The target is ClpS from Nitrosomonadales, an adapter protein of the ATP-dependent Clp protease. The site is a patch of β-strands flanked by helices and loops, and the binder is a 118-residue nanobody. All structures and binding effects described here are inferred by computation, not observed in experiments.

Target sequence: MIITMVTKYEDASLLQAERSKIKPPKLYKVLLFNDEFTTMDFVIKVLQTFFSMSHERATHLMLKIHHEGLAICGVYTKDIAETKIEQVSAFAKQHGHPLRCGLEET

Starting nanobody: EVQLVESGGGLVQAGGSLRLSCAASGSTGPRLMRRWYRQAPGKQRELVASIFEDGKTKYVDSVKGRFTISRDNAENTLYLQMNSLKPEDTAVYYCWDLVEGPINRAYWGQGTQVTVSS

Predicted structure:
């Protein structure tokens, strides 16, 4: 039975066709920046709420932001990354924190 | 869009000095933060120095006291003065700008090679 050869050939041909017709979307990093006023607990809350991080991962990344001035919170397509930025910015404003975020093309 | 072009790299003997420049052009806007990064062969890109909007600076421990980040806002140029260079400083150096706008955006330069010979 030659199912493996036919399947393998068809899979390769299908992948090549998909690549030639569909450009991969550009990806963007969402960045959070340190400031002197936003509390560490609030940064952890943001990372857990909007970036689906565990408390342990959020704490580690918060310390990185504190020590290095910023960190990458996630990588998304442009529309999703911009939505994350809008959500975080609105949440920070609602809670009286000057937390800033930004966008970086990969 | 902002374009960043580094210059001033080259070959230098250990103990020597180089001054890197990063000229920025394109869309205007305040810089929330500006940085130098470097990437040595086979290593991940690493932060070297930061300068913040208020002029405060930070450095990685391995370059403290040897490197100075500075800027000229009027010419929209970022500098890295590198003194007492060591072979371990050999890397491609990249500038990085965070530009304020409706959405804050980070931009990378193309990089400039620094090679420090023994």
């Amino acid at each position: 039975m030659i199912i493996t050869m036919v399947t393998k050939y068809e899979d390769a041909s299908l992948l090549q066709a998909e690549r030639s017709k569909i450009k991969p979307p550009k990806l963007y990093k969402v960045l959070l920046f340190n400031d002197e006023f936003t509390t560490m607990d609030f940064v952890i809350k943001v990372l857990q709420t909007f970036f689906s991080m565990s408390h342990e991962r959020a704490t580690h990344l918060m310390l990185k932001i504190h020590h290095e001035g910023l960190a990458i919170c996630g990588v998304y397509t442009k529309d999703i990354a911009e939505t994350k930025i809008e959500q975080v910015s609105a949440f920070a404003k609602q809670h009286g924190h000057p937390l800033r975020c930004g966008l970086e093309e990969t | 869009e902002v374009q960043l072009v580094e210059s001033g790299g080259g070959l230098v003997q250990a103990g020597g000095s180089l001054r890197l420049s990063c000229a920025a052009s394109g869309s205007t806007g305040p810089r929330l933060m500006r940085r130098w990064y470097r990437q040595a062969p086979g290593k991940q890109r690493e932060l070297v120095a930061s300068i913040f909007e208020d002029g405060k600076t930070k450095y990685v421990d391995s370059v403290k006291g040897r490197f100075t980040i500075s800027r000229d806002n009027a010419e929209n140029t970022l500098y890295l003065q590198m003194n007492s260079l060591k072979p371990e400083d050999t890397a491609v150096y990249y500038c990085w700008d965070l530009v304020e706008g409706p959405i804050n955006r980070a931009y990378w330069g193309q990089g400039t090679q620094v090679t420090v010979s023994s």

Residues are numbered sequentially along each chain, not by an antibody scheme. In the starting model, the binder's CDR3 lies along a target strand, with Asn104 and Ala106 forming backbone hydrogen bonds to target Leu103. Also in CDR3, Trp96 touches target Leu70 and Glu104, Leu98 meets target Phe33, and Ile103 rests on target Glu82 and Leu103. In CDR1, Leu32 contacts target Arg100, while Met33 and Arg35 contact target Leu70. In CDR2, Glu53 and Lys56 form salt bridges with target Arg100 and Glu36, respectively.

E53D + L98Y + N104S is predicted to be strongly unfavorable for binding. The variant has no reliable pose, so its contacts are unknown. Shortening binder residues 53 and 104 may put target Arg100 and the Cys101 backbone out of reach, while tyrosine brings bulk and a hydroxyl toward target Phe33.

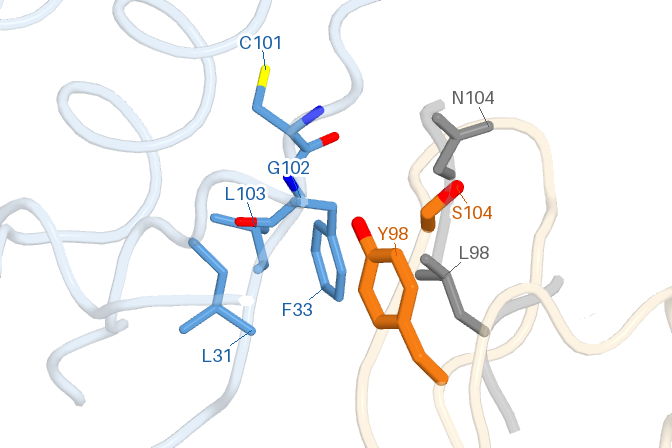
L98Y and N104S near target Leu31, Phe33 and Cys101 to Leu103, with old side chains in gray, new ones in orange and target residues in blue. Throughout, dashed lines are the polar contacts of just the one model drawn; some don't hold up in repeat predictions, and the text doesn't count them.

In silico, R35F + E53D + L98K should lower affinity sharply, and it too yields no dependable pose. Phenylalanine cannot reproduce the hydrogen bond from the binder's Arg35 to the backbone of target Glu68. Lysine places a charge where leucine met the nonpolar ring of target Phe33, another plausible cost.

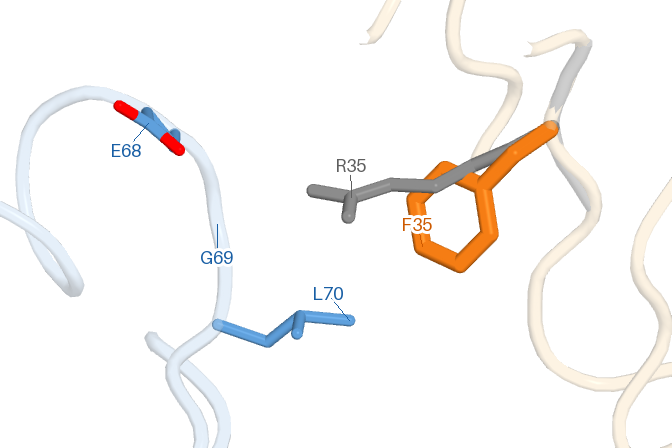
R35F near target Glu68, Gly69 and Leu70, with the variant laid onto the earlier design's pose.

With L32Y + E53Q + I103T, the binder is predicted to bind less tightly. Its placement is uncertain, but the chemistry suggests possible reasons. Glutamine removes the charge that paired with target Arg100, tyrosine adds bulk beside that arginine, and threonine offers target Leu103 less nonpolar surface than isoleucine does.

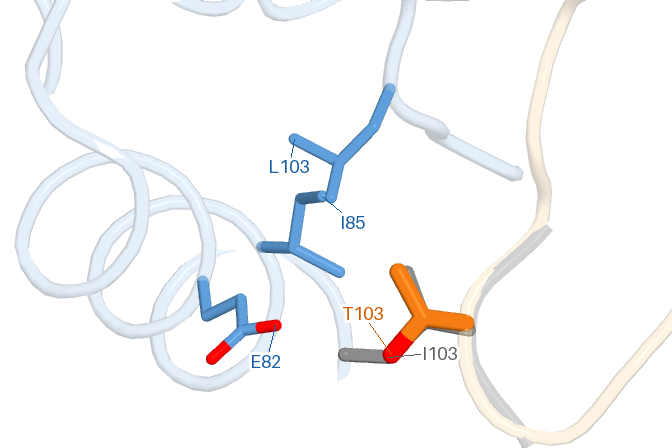
I103T beside target Glu82, Ile85 and Leu103.

The computed effect of F52Q + L98F on binding is an improvement, and this variant replaces the start as the best design so far. The binder's Phe98 keeps the contact with target Phe33 and extends to Gly102, while its Met33 and Trp96 also reach that target ring. Binder Ile103 loses target Glu82, and CDR2 position 52 makes no lasting contact before or after. Fuller packing around target Phe33 may explain the gain, although the substitutions are not tested separately.

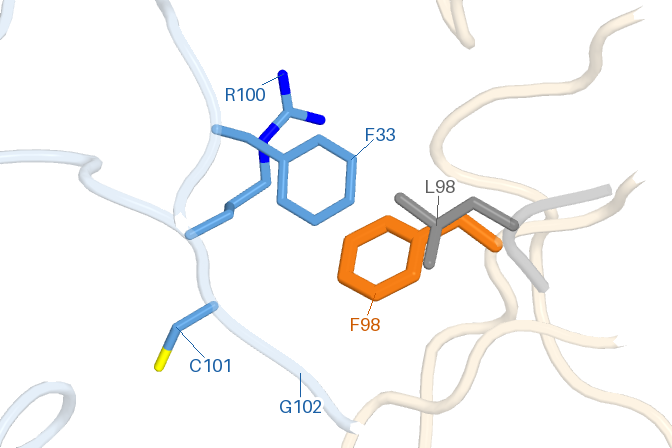
L98F with target Phe33, Arg100, Cys101 and Gly102.

The R35S + I103M variant is predicted to be an equivalent binder and is not retained. Serine gives up the arginine's contact with target Leu70. The flexible methionine keeps the isoleucine's contacts with target Ile85, Glu86 and Leu103 and adds Glu82. A loss and a gain may cancel, or both may be minor.

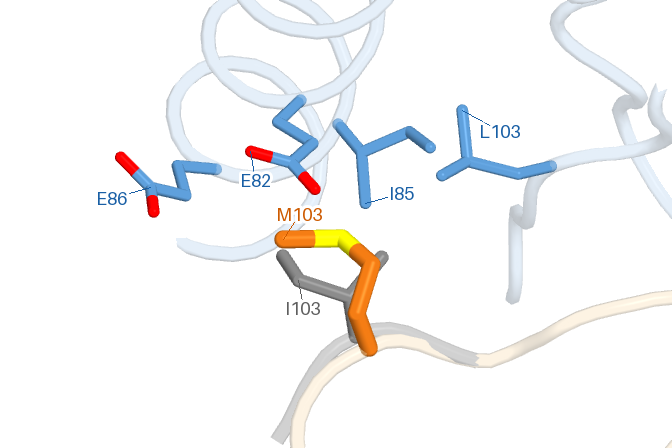
I103M against target Glu82, Ile85, Glu86 and Leu103.

L32I + F98Y + I103L is computed to be highly unfavorable for binding, and no pose can be trusted. Binder Leu32 only grazed target Arg100, and both aliphatic swaps preserve size while altering branching. Tyrosine adds a hydroxyl to the ring that lay against target Phe33 and Gly102. That group may be poorly accommodated, but its effect is not isolated.

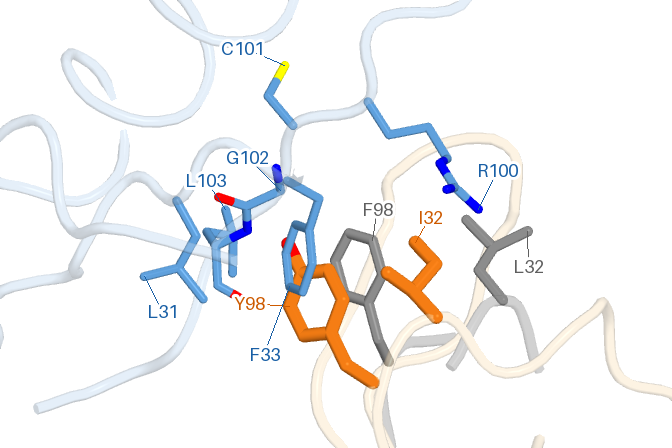
F98Y and L32I near target Leu31, Phe33 and Arg100 to Leu103.

In silico, Q52F + D54S + F98I should raise affinity, making this the best design so far. The restored Phe52 now lies against target Gly69, and Ile98 holds target Phe33 without reaching Gly102. CDR2 position 54 has no stable contact in either form. The binder loses the packing of Trp96 on target Phe33, along with salt bridges from Lys56 to target Glu36 and from Arg105 to target Glu105. The contacts do not readily explain the gain.

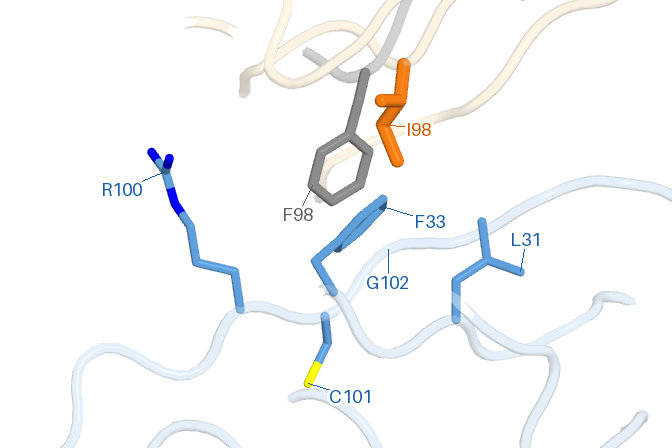
F98I with target Leu31, Phe33 and Arg100 to Gly102.

With M33V + I103Y + A106F, the modelled binder holds the target far less tightly. Tyr103 spreads over target Glu82, Ile85, Glu86 and Leu103 and hydrogen-bonds to Glu86. However, Val33 loses target Gly69 and Leu70, and Phe106 reaches target Leu31 and Phe33 but lacks the alanine's backbone bond to Leu103. The pose shifts, the binder's Arg35 changes partners, and its Trp96 no longer bonds to target Glu104. This rearrangement may outweigh the tyrosine's added contacts.

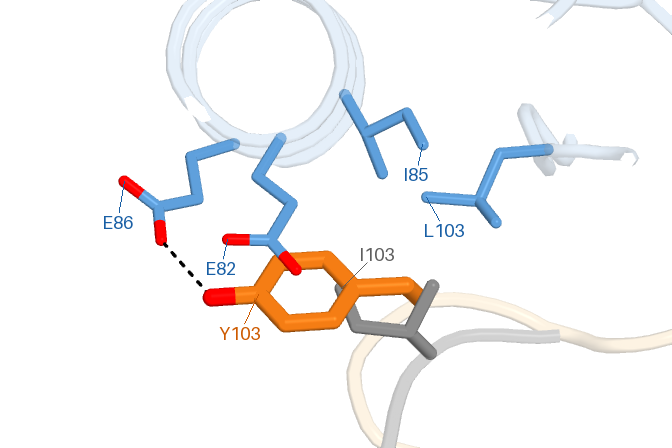
I103Y beside target Glu82, Ile85, Glu86 and Leu103.

The predicted effect of F52Q + I98F, judged against the best design so far, is a large reduction in binding. Phe98 covers target Phe33, Cys101 and Gly102, and the salt bridges to target Glu36 and Glu105 return, but binder residue 52 leaves target Gly69 and Met33 leaves target Leu70. This same pair was favored earlier, with Asp54 in place of Ser54 and against the starting design. Phe98 is thus no general advantage, and extra contacts need not mean a better prediction.

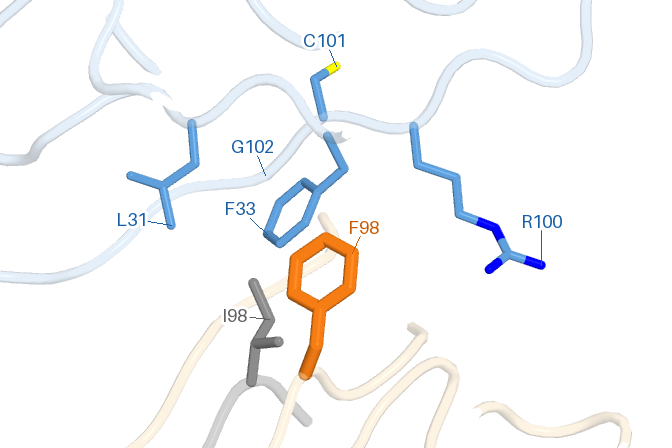
I98F with target Leu31, Phe33 and Arg100 to Gly102.

The M33Y + E53Q + E100Y variant is modelled as a severely impaired binder. Tyr33 meets target Phe33 in place of the methionine's partners, Gly69 and Leu70. Gln53 only brushes target Arg100, and CDR3 Tyr100 now leans on that arginine, where the glutamate had no steady contact. Aromatic packing may be a poor replacement for the lost salt bridge.

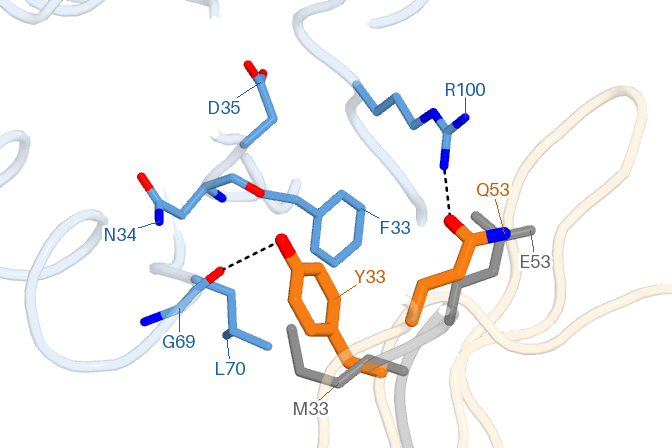
M33Y and E53Q near target Phe33, Asn34, Asp35, Gly69, Leu70 and Arg100.

R35I + N104L + A106G is expected to be very unfavorable for binding. Ile35 loses the hydrogen bond to target Glu68 and scarcely reaches Leu70. Leu104 trades the asparagine's bond to the target Cys101 backbone for packing on Phe33, Arg100 and Cys101, and Gly106 no longer rests on target Glu104. The backbone pairing with target Leu103 survives, but the binder's Glu53 loses its salt bridge. The new packing apparently fails to make up for these losses.

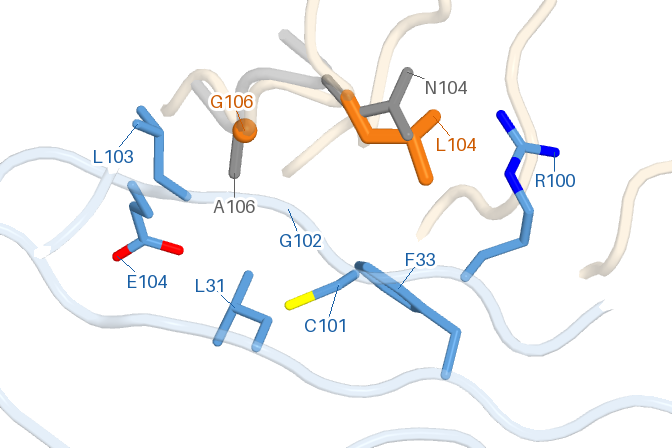
N104L and A106G near target Leu31, Phe33 and Arg100 to Glu104.

In silico, L32W + M33Y + I98W should reduce affinity greatly. Large aromatic rings replace the aliphatic side chains that faced target Arg100, Gly69, Leu70 and Phe33. Crowding is a reasonable guess, but no credible pose is available to check it.

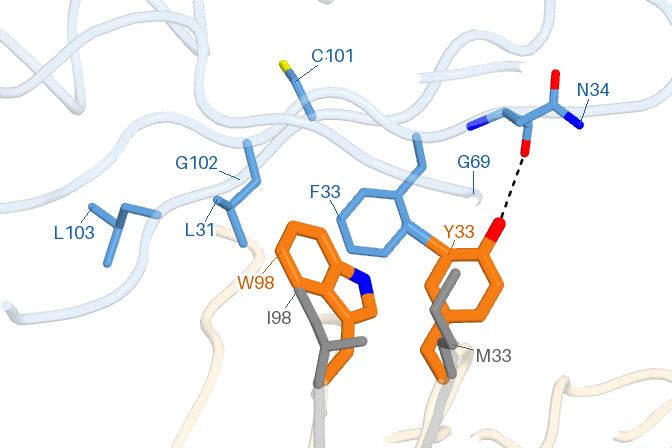
I98W and M33Y near target Leu31, Phe33, Asn34, Gly69 and Cys101 to Leu103.

With F52Y + R105G + A106F, the binder is predicted to bind much more weakly, again without a reliable pose. Tyrosine adds a hydroxyl near target Gly69. Glycine removes the binder arginine's salt bridge to target Glu82, as well as a possible repulsion from Lys78. Together with the bulky Phe106, it may unsettle the CDR3 segment that pairs with the target strand.

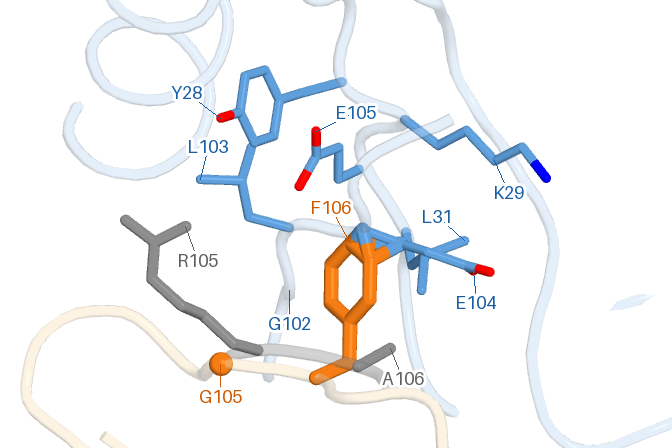
A106F and R105G near target Tyr28, Lys29, Leu31 and Gly102 to Glu105.

The computed effect of F52I + I98V + I103F on binding is a large improvement, and all three substitutions are carried forward. Phe103 keeps target Ile85 and Leu103, extends to Glu82 and Glu86, and forms a backbone hydrogen bond with Leu103. The smaller Val98 still touches target Phe33, Ile52 gives up target Gly69, and the binder's Arg105 pairs with target Glu105 again. A flat ring plausibly suits the surface between helix and strand, including the nonpolar parts of the glutamates, though its share of the gain is not isolated.

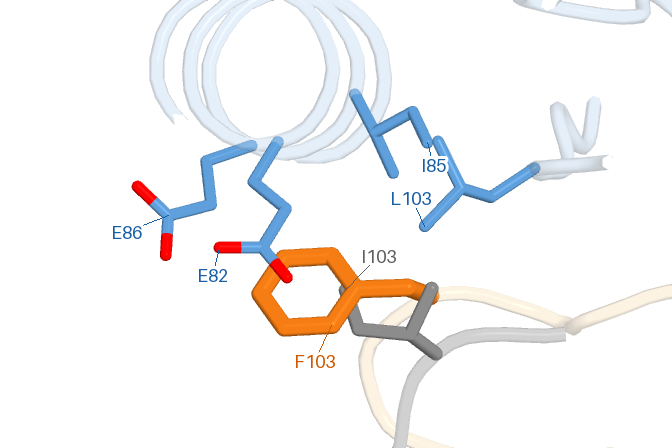
I103F against target Glu82, Ile85, Glu86 and Leu103.

The L32K + R35N + V98N variant is predicted to be a much poorer binder. Asn98 stays on target Phe33 and hydrogen-bonds to Arg100, but Asn35 loses the bond to target Glu68 and most of its contact with Leu70. Lys32 puts a positive charge against target Arg100, and the binder's Glu53 loses its salt bridge there. Repulsion and a polar group beside target Phe33 may both contribute.

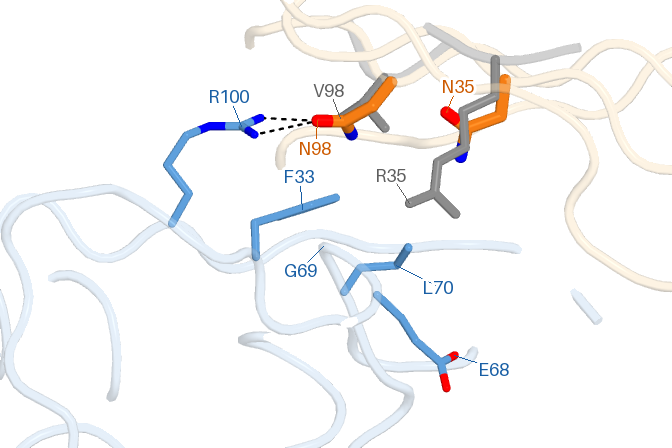
R35N and V98N near target Phe33, Glu68, Gly69, Leu70 and Arg100.

K56W + P102T + F103K is computed to be unfavorable for binding. Binder positions 56 and 102 had only marginal contact, with target Glu36 and Ile85, and gain nothing. Lys103 keeps the backbone bond and forms a salt bridge with target Glu86, but no longer packs on Ile85 or Leu103. The binder's Arg35 also leaves target Leu70. Nonpolar coverage may matter more here than charge pairing.

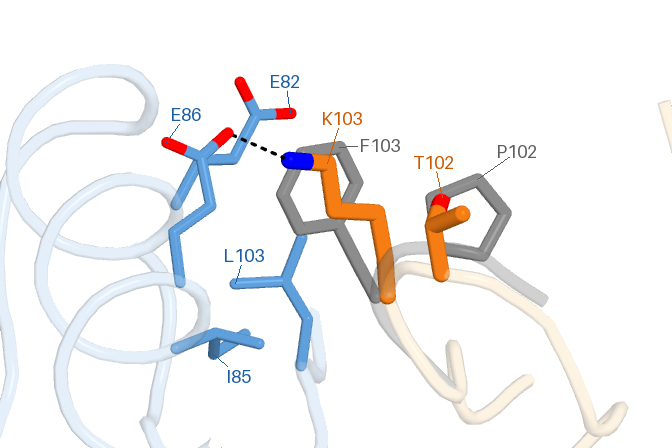
F103K and P102T beside target Glu82, Ile85, Glu86 and Leu103.

In silico, P102L + A106I should lower affinity substantially. Leu102 only skims target Ile85 and Glu86, while Ile106 keeps its backbone bond and adds packing on target Leu31 and Leu103. Elsewhere, the binder's Met33, Trp96 and Arg105 lose their links to target Phe33, Glu104 and Glu105, respectively. Extra bulk at 106, or loss of the proline's rigidity, may displace these neighbors.

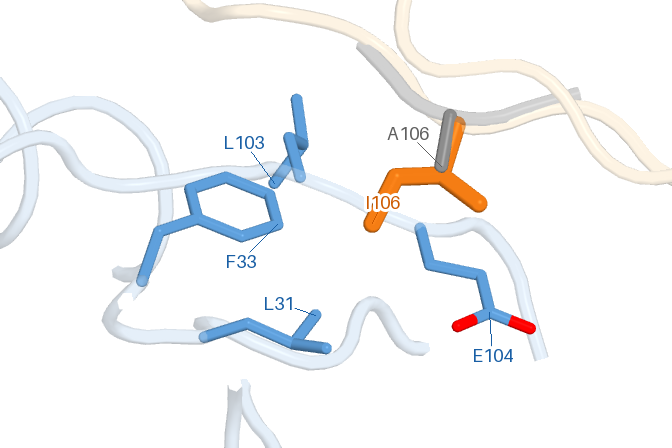
A106I with target Leu31, Phe33, Leu103 and Glu104.

With L32E + E53W + F103K, the binder is expected to bind far less tightly, and its pose is unresolved. Tryptophan cannot form the salt bridge with target Arg100, and lysine again replaces the ring that covered target Ile85 and Leu103. Glu32 could in principle pair with the arginine, but nothing indicates that it compensates.

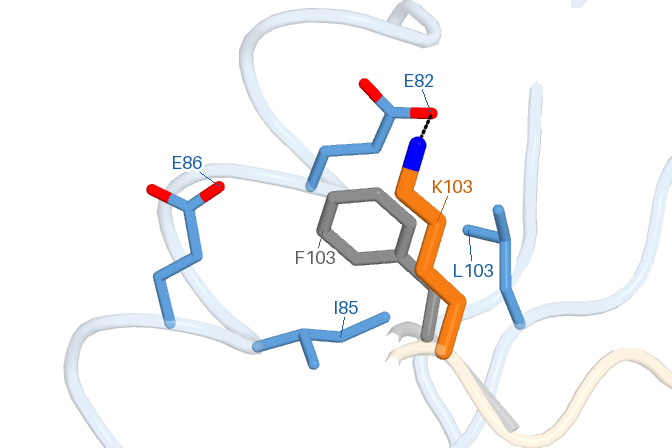
F103K near target Glu82, Ile85, Glu86 and Leu103.

The best design overall differs from the start by F52I + D54S + L98V + I103F. It has a confidently modelled interface and is predicted to bind far better than the starting nanobody.

Final nanobody: EVQLVESGGGLVQAGGSLRLSCAASGSTGPRLMRRWYRQAPGKQRELVASIIESGKTKYVDSVKGRFTISRDNAENTLYLQMNSLKPEDTAVYYCWDVVEGPFNRAYWGQGTQVTVSS

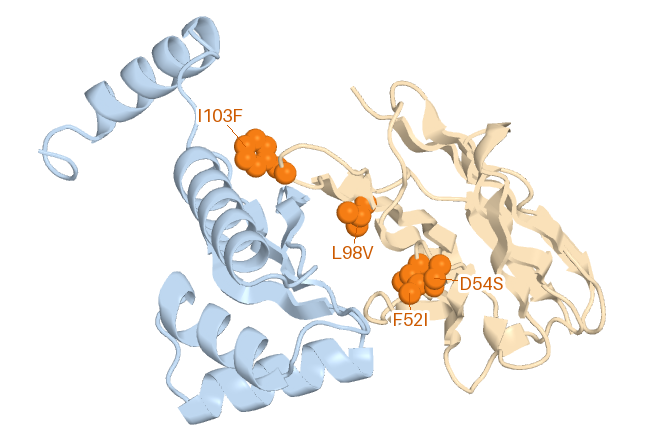
The final complex, with the target in pale blue, the binder in pale orange and side chains that differ from the start as orange spheres.

Because the substitutions come in groups, the preferences at single positions remain inferences. The predictions favor a CDR3 whose residues 103, 104 and 106 pair through their backbones with target Leu103. They favor phenylalanine at binder position 103, covering target Ile85, Leu103 and the nearby glutamates, and a compact nonpolar residue such as valine or isoleucine at 98, against target Phe33. Binder positions 52 and 54 make no steady contact in the final design and show no clear requirement.

The favored designs also keep Glu53 and Leu32 at target Arg100, Met33 near target Phe33 and Leu70, Asn104 at the target Cys101 backbone, and Trp96 and a small Ala106 at target Glu104. They retain Arg35 beside target Glu68 and Leu70, although serine is tolerated there in one combination. The predictions weigh against variants that replace Glu53, enlarge Ala106, put tryptophan or a polar group at 98, or put lysine at 103, even when those variants gain contacts.